# Designing a minibinder against a Pseudomonas YfbU family protein

The target is a YfbU family protein from Pseudomonas.

Target sequence: MEKLTVTMLCQIYAKLGIEDGLDPELVEQAVNSDSMWVLGWAYPMMFPEIETPDEVIFVGNVFDMFSFIGAGYAELSPADKARVDDSTPHAEAWLTFAGYDGNNEGEYLSIANTMVNRLDRFTEFSDVANKNSHCPSIERYARMYAAFDPIRQNLVMRSMTADEIIQVIREAIHPDNR

Starting minibinder: MSKEEFEKKFREGLEILLKMLKSGNLSDEEQEEAKELAKRLLLDYLRYNMREDDDDDDDDRRYRR

This is the structural model for those sequences.
Amino acid sequence: MEKLTVTMLCQIYAKLGIEDGLDPELVEQAVNSDSMWVLGWAYPMMFPEIETPDEVIFVGNVFDMFSFIGAGYAELSPADKARVDDSTPHAEAWLTFAGYDGNNEGEYLSIANTMVNRLDRFTEFSDVANKNSHCPSIERYARMYAAFDPIRQNLVMRSMTADEIIQVIREAIHPDNR
Amino acid sequence: MSKEEFEKKFREGLEILLKMLKSGNLSDEEQEEAKELAKRLLLDYLRYNMREDDDDDDDDRRYRR
Repeated sequence: MEKLTVTMLCQIYAKLGIEDGLDPELVEQAVNSDSMWVLGWAYPMMFPEIETPDEVIFVGNVFDMFSFIGAGYAELSPADKARVDDSTPHAEAWLTFAGYDGNNEGEYLSIANTMVNRLDRFTEFSDVANKNSHCPSIERYARMYAAFDPIRQNLVMRSMTADEIIQVIREAIHPDNR
Repeated sequence: MSKEEFEKKFREGLEILLKMLKSGNLSDEEQEEAKELAKRLLLDYLRYNMREDDDDDDDDRRYRR
């Protein structure tokens, strides 16, 4: 796709003051950063054929996981919160989204920022969408999500229990250190 | 639609749009026509070129318009 042609059309689009239709800033981001999934998420009826990349699915799944953990934890009794807090070293750190490593996980960091700040998805994470974890996070989140996924499939009209939250956050600790 | 057929239609539409913009003093109706043409040109360009970038694409999109 010729980037110059897209840039020209987006400039004409903006100069005409078009207030409906495609957002020219999103179009330019999608084309210039080779991130066409942005258009598929912003305009699913217009671009039903755009598939979501695995990395994007992963970031969405991680946000979903922390959303359920956060909501579930908030609803726990004081006794159950104490059980979760005492279940593993640094439990409080594993209950929240910690971001991605800005040095080595930059693609995932960019995806998370785009979801929240450009596409208005997962907006409860707006304060942390750009958070640099300063440590490898992808493998930790993948282990946690592997425990979360079967729990998620059984969350019908209920919140996570303390035991379910403990199951997930224990995976934040590398298997060699448990 | 063939690549040559798409490029011809796209160029024709773009020439019309550019002539409208160069003439200046557009009426309210002409300005709305220019907006609709710009929207169509951008959407058609994106859809066509995403299909070409994905070589195994179904060409059904061409017939849905």

Every structure and outcome here comes from computation, and none from an experiment.

## Contacts along the binder's two helices

We begin with two binder edits, F10I and K35Y, and predicted binding is far weaker. F10 in helix 1 rests on target T5 and L9, and K35 in helix 2 lies against target L16 and I18. The edited binder cannot be placed reliably, so we cannot tell which change matters. The starting design remains the current lead.

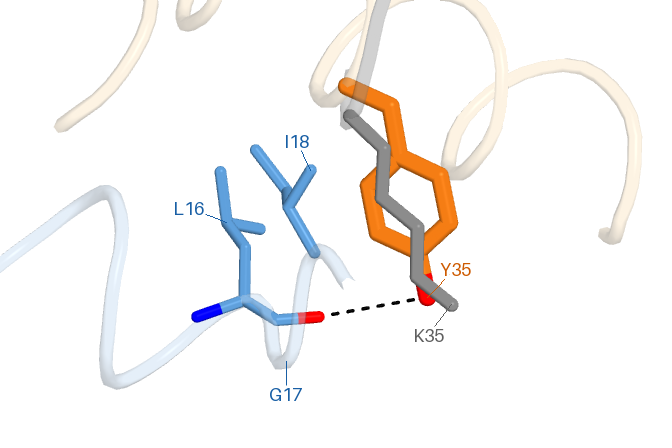
K35Y beside target L16, G17 and I18, with the old side chain gray, the new one orange and the target's residues blue. The close-ups each come from a single predicted structure, whose polar contacts are dashed; the text follows the consensus of the predictions, so the two can differ.

Step 2 pairs L14G with R47K and leaves predicted affinity essentially unchanged. Glycine gives up leucine's contact with target M8. Lysine keeps arginine's hydrogen bond to the backbone of target M46 and adds a salt bridge to target E49. A loss and a gain may cancel here, and neither edit is kept.

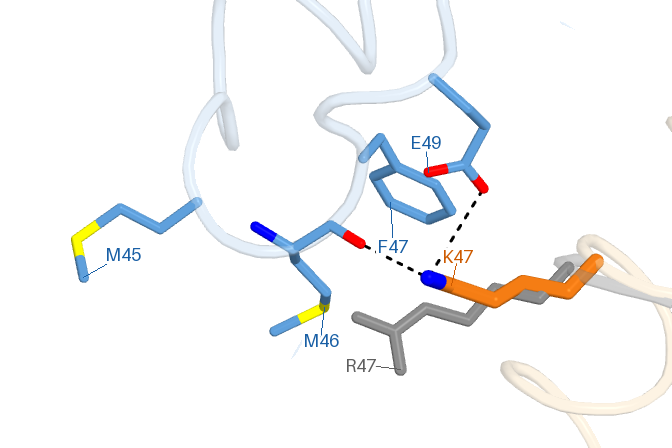
R47K with target M45, M46, F47 and E49.

Step 3, L18F with R47Q and D54A, is expected to enhance affinity. L18 only grazed target I12, whereas the larger phenylalanine settles against both M8 and I12. Glutamine preserves the hydrogen bond to the target M46 backbone, and alanine removes a negative charge near target E49. Better packing and less repulsion could both contribute. All three edits enter the current lead.

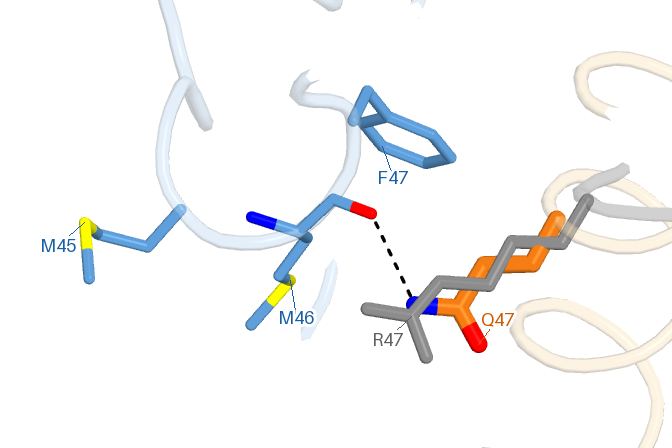
R47Q with target M45, M46 and F47.

In step 4 we make M50I and D57R, and predicted affinity increases. Isoleucine keeps methionine's contacts with target M36 and I50 and adds F47. D57 had no stable partner, but arginine forms a salt bridge with target E51 and a hydrogen bond to the backbone of target E49. Binder R61 now pairs with that same E51, so positive charge seems to suit this acidic loop. We carry both edits forward.

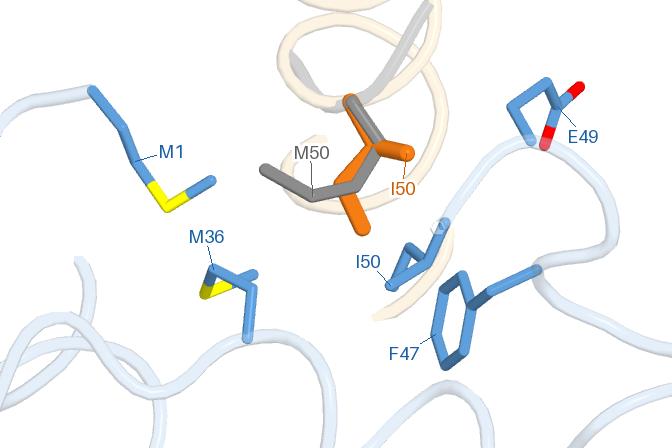
M50I with target M1, M36, F47, E49 and I50.

## The hydrophobic contacts of helix 2 and their surroundings

Step 5 combines F10Y and I50F, which the calculation strongly disfavors. Tyrosine holds target L9 but loses T5. Phenylalanine leaves target M36 and F47 and lies against target E49 and I50 instead. Its ring may fit poorly where isoleucine sat, though either edit could be responsible. The current lead stands.

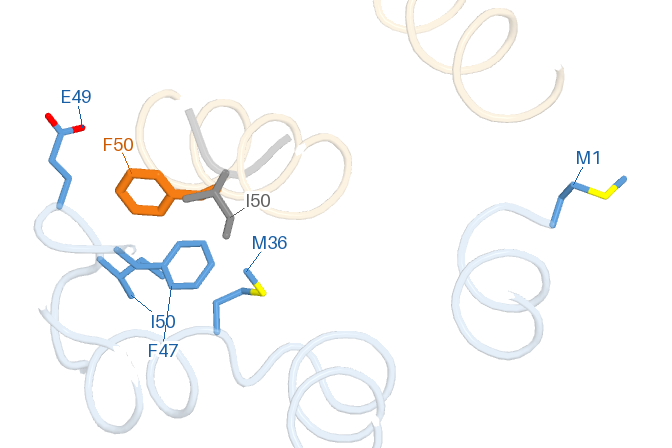
I50F with target M1, M36, F47, E49 and I50.

With L43H and R61H in step 6, predicted binding is weaker. L43 nestled against target M46 and F47, while the more polar histidine just brushes M46. At position 61, histidine is shorter than arginine and mostly uncharged, and the salt bridge to target E51 disappears. Both losses are plausible causes, and we drop the pair.

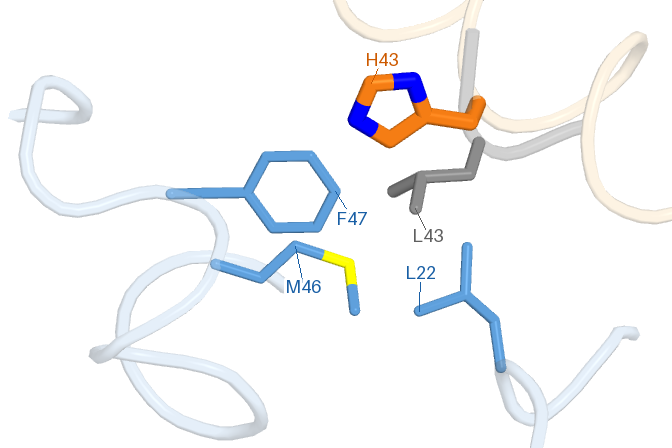
L43H with target L22, M46 and F47.

Step 7, L43V plus Y45L, is expected to reduce affinity. Valine keeps target M46 and trades F47 for L22. Y45 covered target M1, T5 and V6 and made a hydrogen bond to the backbone of target E2, but leucine retains only T5. That shrinking footprint is the likelier cause, and neither edit is adopted.

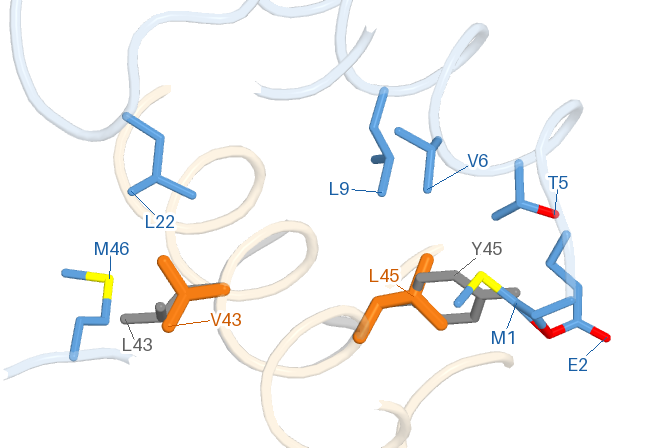
Y45L and L43V with target M1, E2, T5, V6, L9, L22 and M46.

For step 8, M20L and I50V, the calculation shows no real preference. Position 20 stays off the target with either side chain. Valine, one carbon smaller than isoleucine, loses target M36 but still meets target F47 and I50. We stay with the current lead.

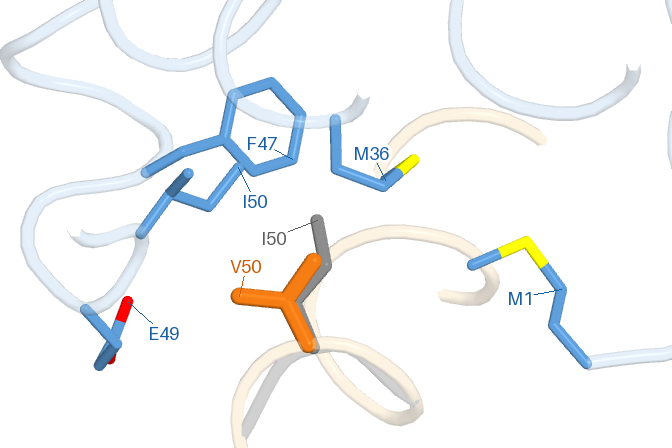
I50V with target M1, M36, F47, E49 and I50.

Step 9 repeats I50V alongside E4K and S23N, and predicted affinity again holds level. Positions 4 and 23 have no lasting target contact before or after, and valine sits as it did a moment ago. Taken together, these two steps suggest that reaching target M36 is dispensable. Nothing is carried forward.

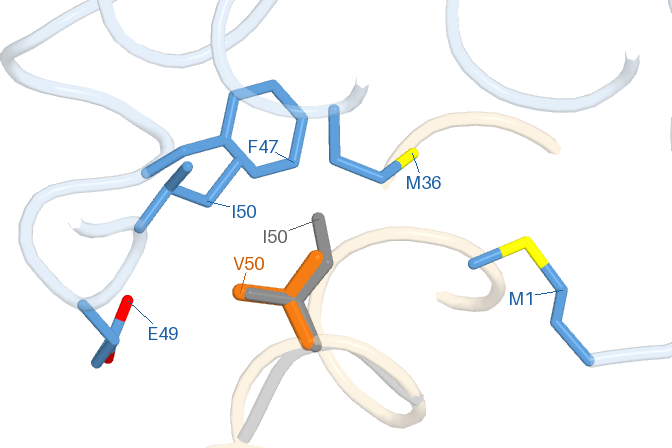
I50V, from the design with E4K and S23N, beside target M1, M36, F47, E49 and I50.

## Where the binder meets the target's N-terminal region

L17P and Y45F make up step 10, and predicted affinity decreases sharply. Proline loses leucine's contact with target I12 and probably distorts helix 1, since it cannot donate a backbone hydrogen bond. Phenylalanine covers target M1, T5, V6 and L9, but has no hydroxyl to offer the target E2 backbone. We cannot separate these effects, and both edits are set aside.

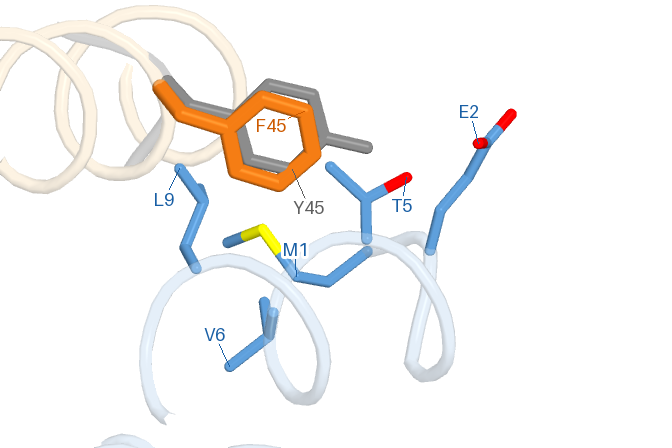
Y45F with target M1, E2, T5, V6 and L9.

In step 11, with K39Y and I50M, predicted binding is much weaker. K39 lay along target Y13 and I18 and formed a salt bridge with target D20. Tyrosine touches target Y13 and G21 and cannot replace that charge. Methionine lets go of target M36, but so did valine without penalty, which casts more suspicion on K39Y. The current lead is unchanged.

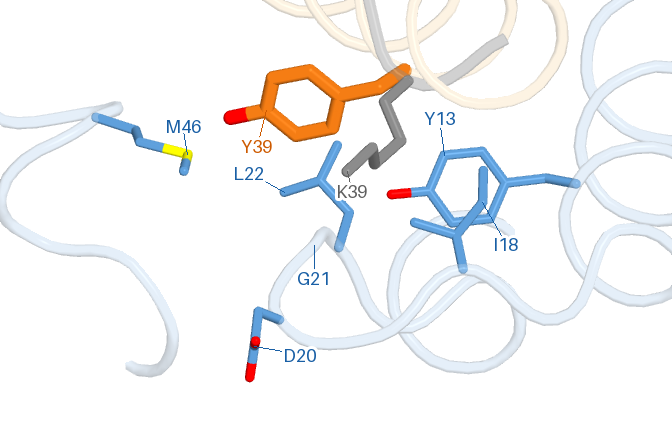
K39Y with target Y13, I18, D20, G21, L22 and M46.

Step 12 brings F18Y and L42D, a pair heavily disfavored by the calculation. F18 sat on target M8 and I12, and L42 among target L9, Y13 and L22. No dependable binding pose emerges after the change. Burying aspartate among such hydrophobic neighbors should be costly, although tyrosine's hydroxyl may contribute too. We keep neither.

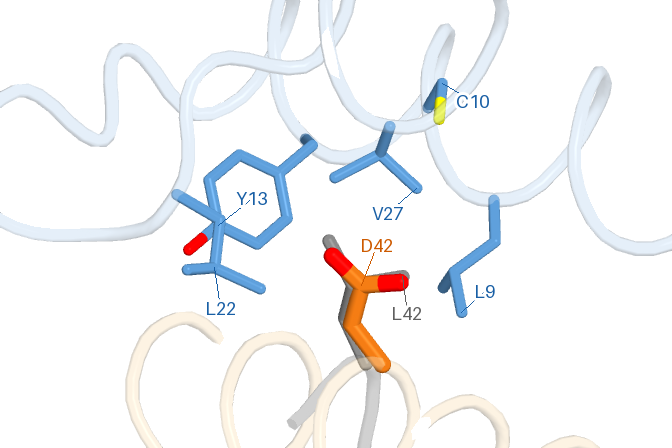
L42D with target L9, C10, Y13, L22 and V27.

Step 13 introduces Y45Q, R51K and A54D, and is expected to reduce affinity substantially. Glutamine, like leucine earlier, keeps only target T5 of the tyrosine's partners. Lysine fails to maintain the salt bridge from R51 to target E49, and aspartate puts negative charge back near that glutamate. Each edit offers a possible explanation, and all are discarded.

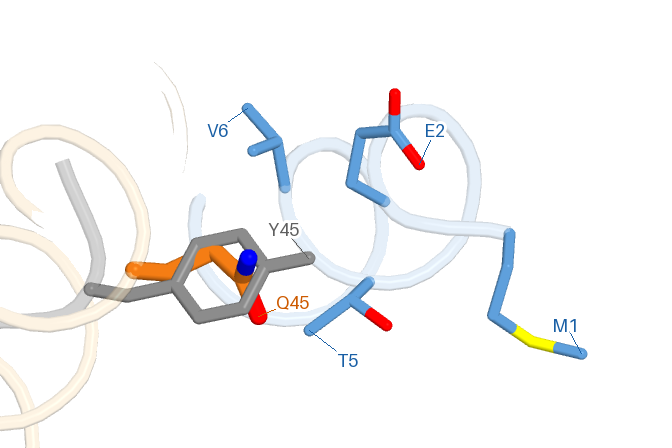
Y45Q with target M1, E2, T5 and V6.

## The middle of helix 2 and the flanking contacts

With K9I and L43I in step 14, predicted binding is stronger. Position 9 has no steady contact with the target either way. Isoleucine 43 keeps target M46 and exchanges F47 for L22, while binder L42 gains target C10 and binder Y45 regains target L9. Subtle repacking may be the reason. However, valine had the same partners at position 43, so that exchange alone need not explain the result. Both edits join the current lead.

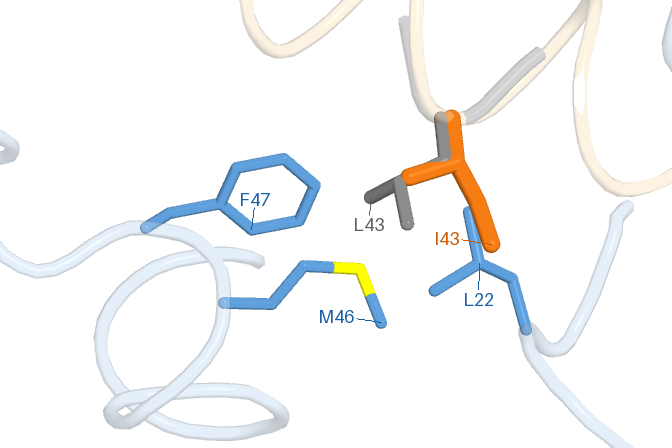
L43I with target L22, M46 and F47.

At step 15, F10L and K39A, predicted affinity decreases. Leucine only skims target T5 and loses the ring's contact with target L9. Alanine still touches target Y13 but reaches neither I18 nor D20, so the salt bridge is gone. Both side chains appear too short for their sites, and we leave them behind.

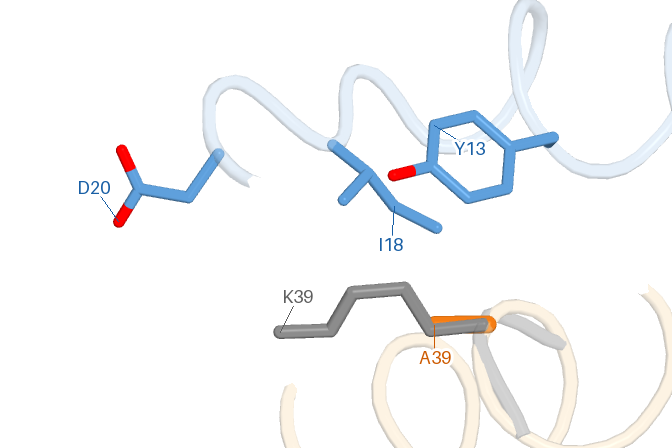
K39A with target Y13, I18 and D20.

The calculation strongly disfavors step 16, which combines K35F, I50L and R57L. Phenylalanine 35 and leucine 50 keep the partners of the residues they replace. Leucine 57, though, loses arginine's salt bridge to target E51 and its hydrogen bond to the target E49 backbone, and binder R61 also releases E51. Losing this polar network is the most visible explanation. The current lead holds.

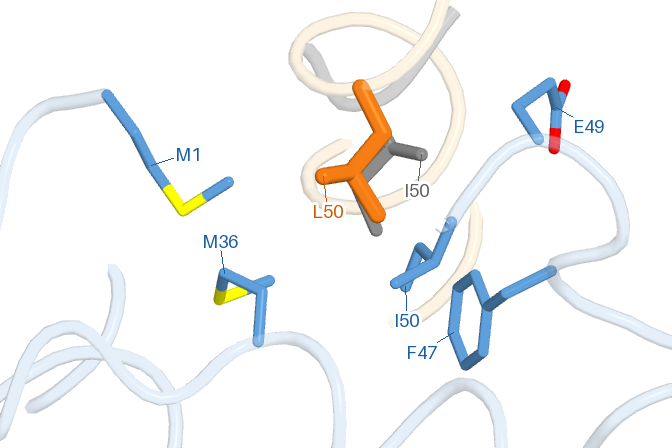
I50L with target M1, M36, F47, E49 and I50.

Step 17 makes L14A and N49E, and predicted binding is far weaker. Alanine still touches target M8 and glutamate still touches target M1, so the contacts do not explain the drop. Glycine at position 14 was tolerated in an earlier design, which tentatively points to the new negative charge, perhaps repelled by target E2. Neither edit is kept.

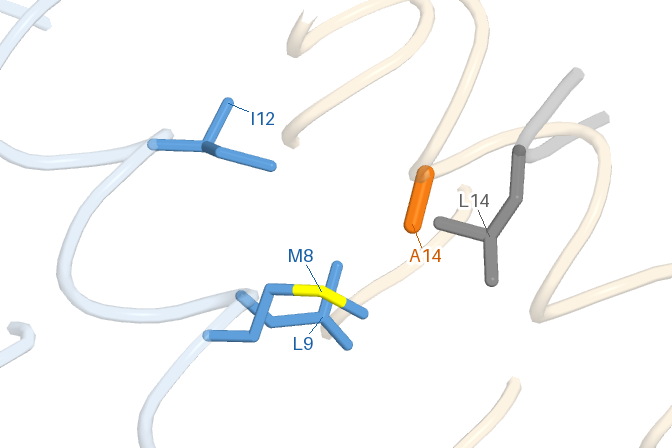
L14A with target M8, L9 and I12.

## What this target wants from a binder

The best design is the one from step 14, carrying K9I, L18F, L43I, R47Q, M50I, D54A and D57R. Its modelled interface is confident, and its predicted binding is far stronger than that of the starting design.

Its sequence: MSKEEFEKIFREGLEILFKMLKSGNLSDEEQEEAKELAKRLLIDYLQYNIREDADDRDDDRRYRR

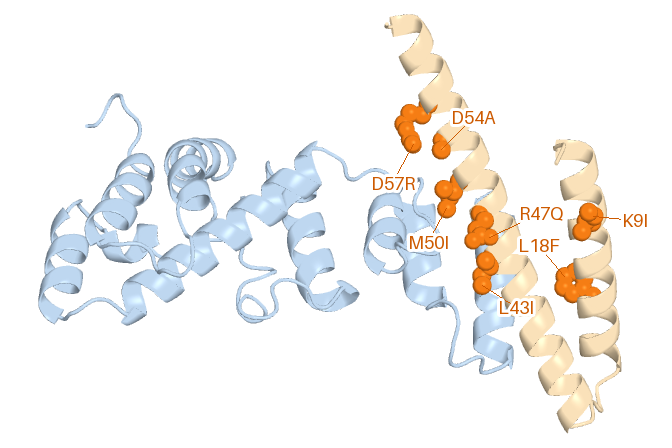
The final complex, with the target pale blue, the binder pale orange and side chains that differ from the start as orange spheres.

Because the edits always came in groups, each positional preference is an inference. The predictions favor a broad hydrophobic face. In binder helix 1, F10, L17 and F18 cover target T5, M8, L9 and I12. In helix 2, L42 and I43 meet the patch around target L9, Y13, L22 and M46, and L46 reaches target V27 and F47. Binder position 50 suits isoleucine or valine, against target F47 and I50.

Around that face, the predictions favor well-placed polar groups. Binder Y45 supplies both a ring and a hydrogen bond to the target E2 backbone, and Q47 bonds to the target M46 backbone. Binder K39 pairs with target D20, while arginines at 51, 57 and 61 meet target E49 and E51, with a small, neutral A54 between them.

The calculations argue against proline within helix 1, polar or charged side chains at binder positions 42 and 43, and acidic ones at 49 or 54. They also disfavor designs that give up the aromatic ring at 10, the tyrosine at 45, or the positive charges facing the target's acidic loops.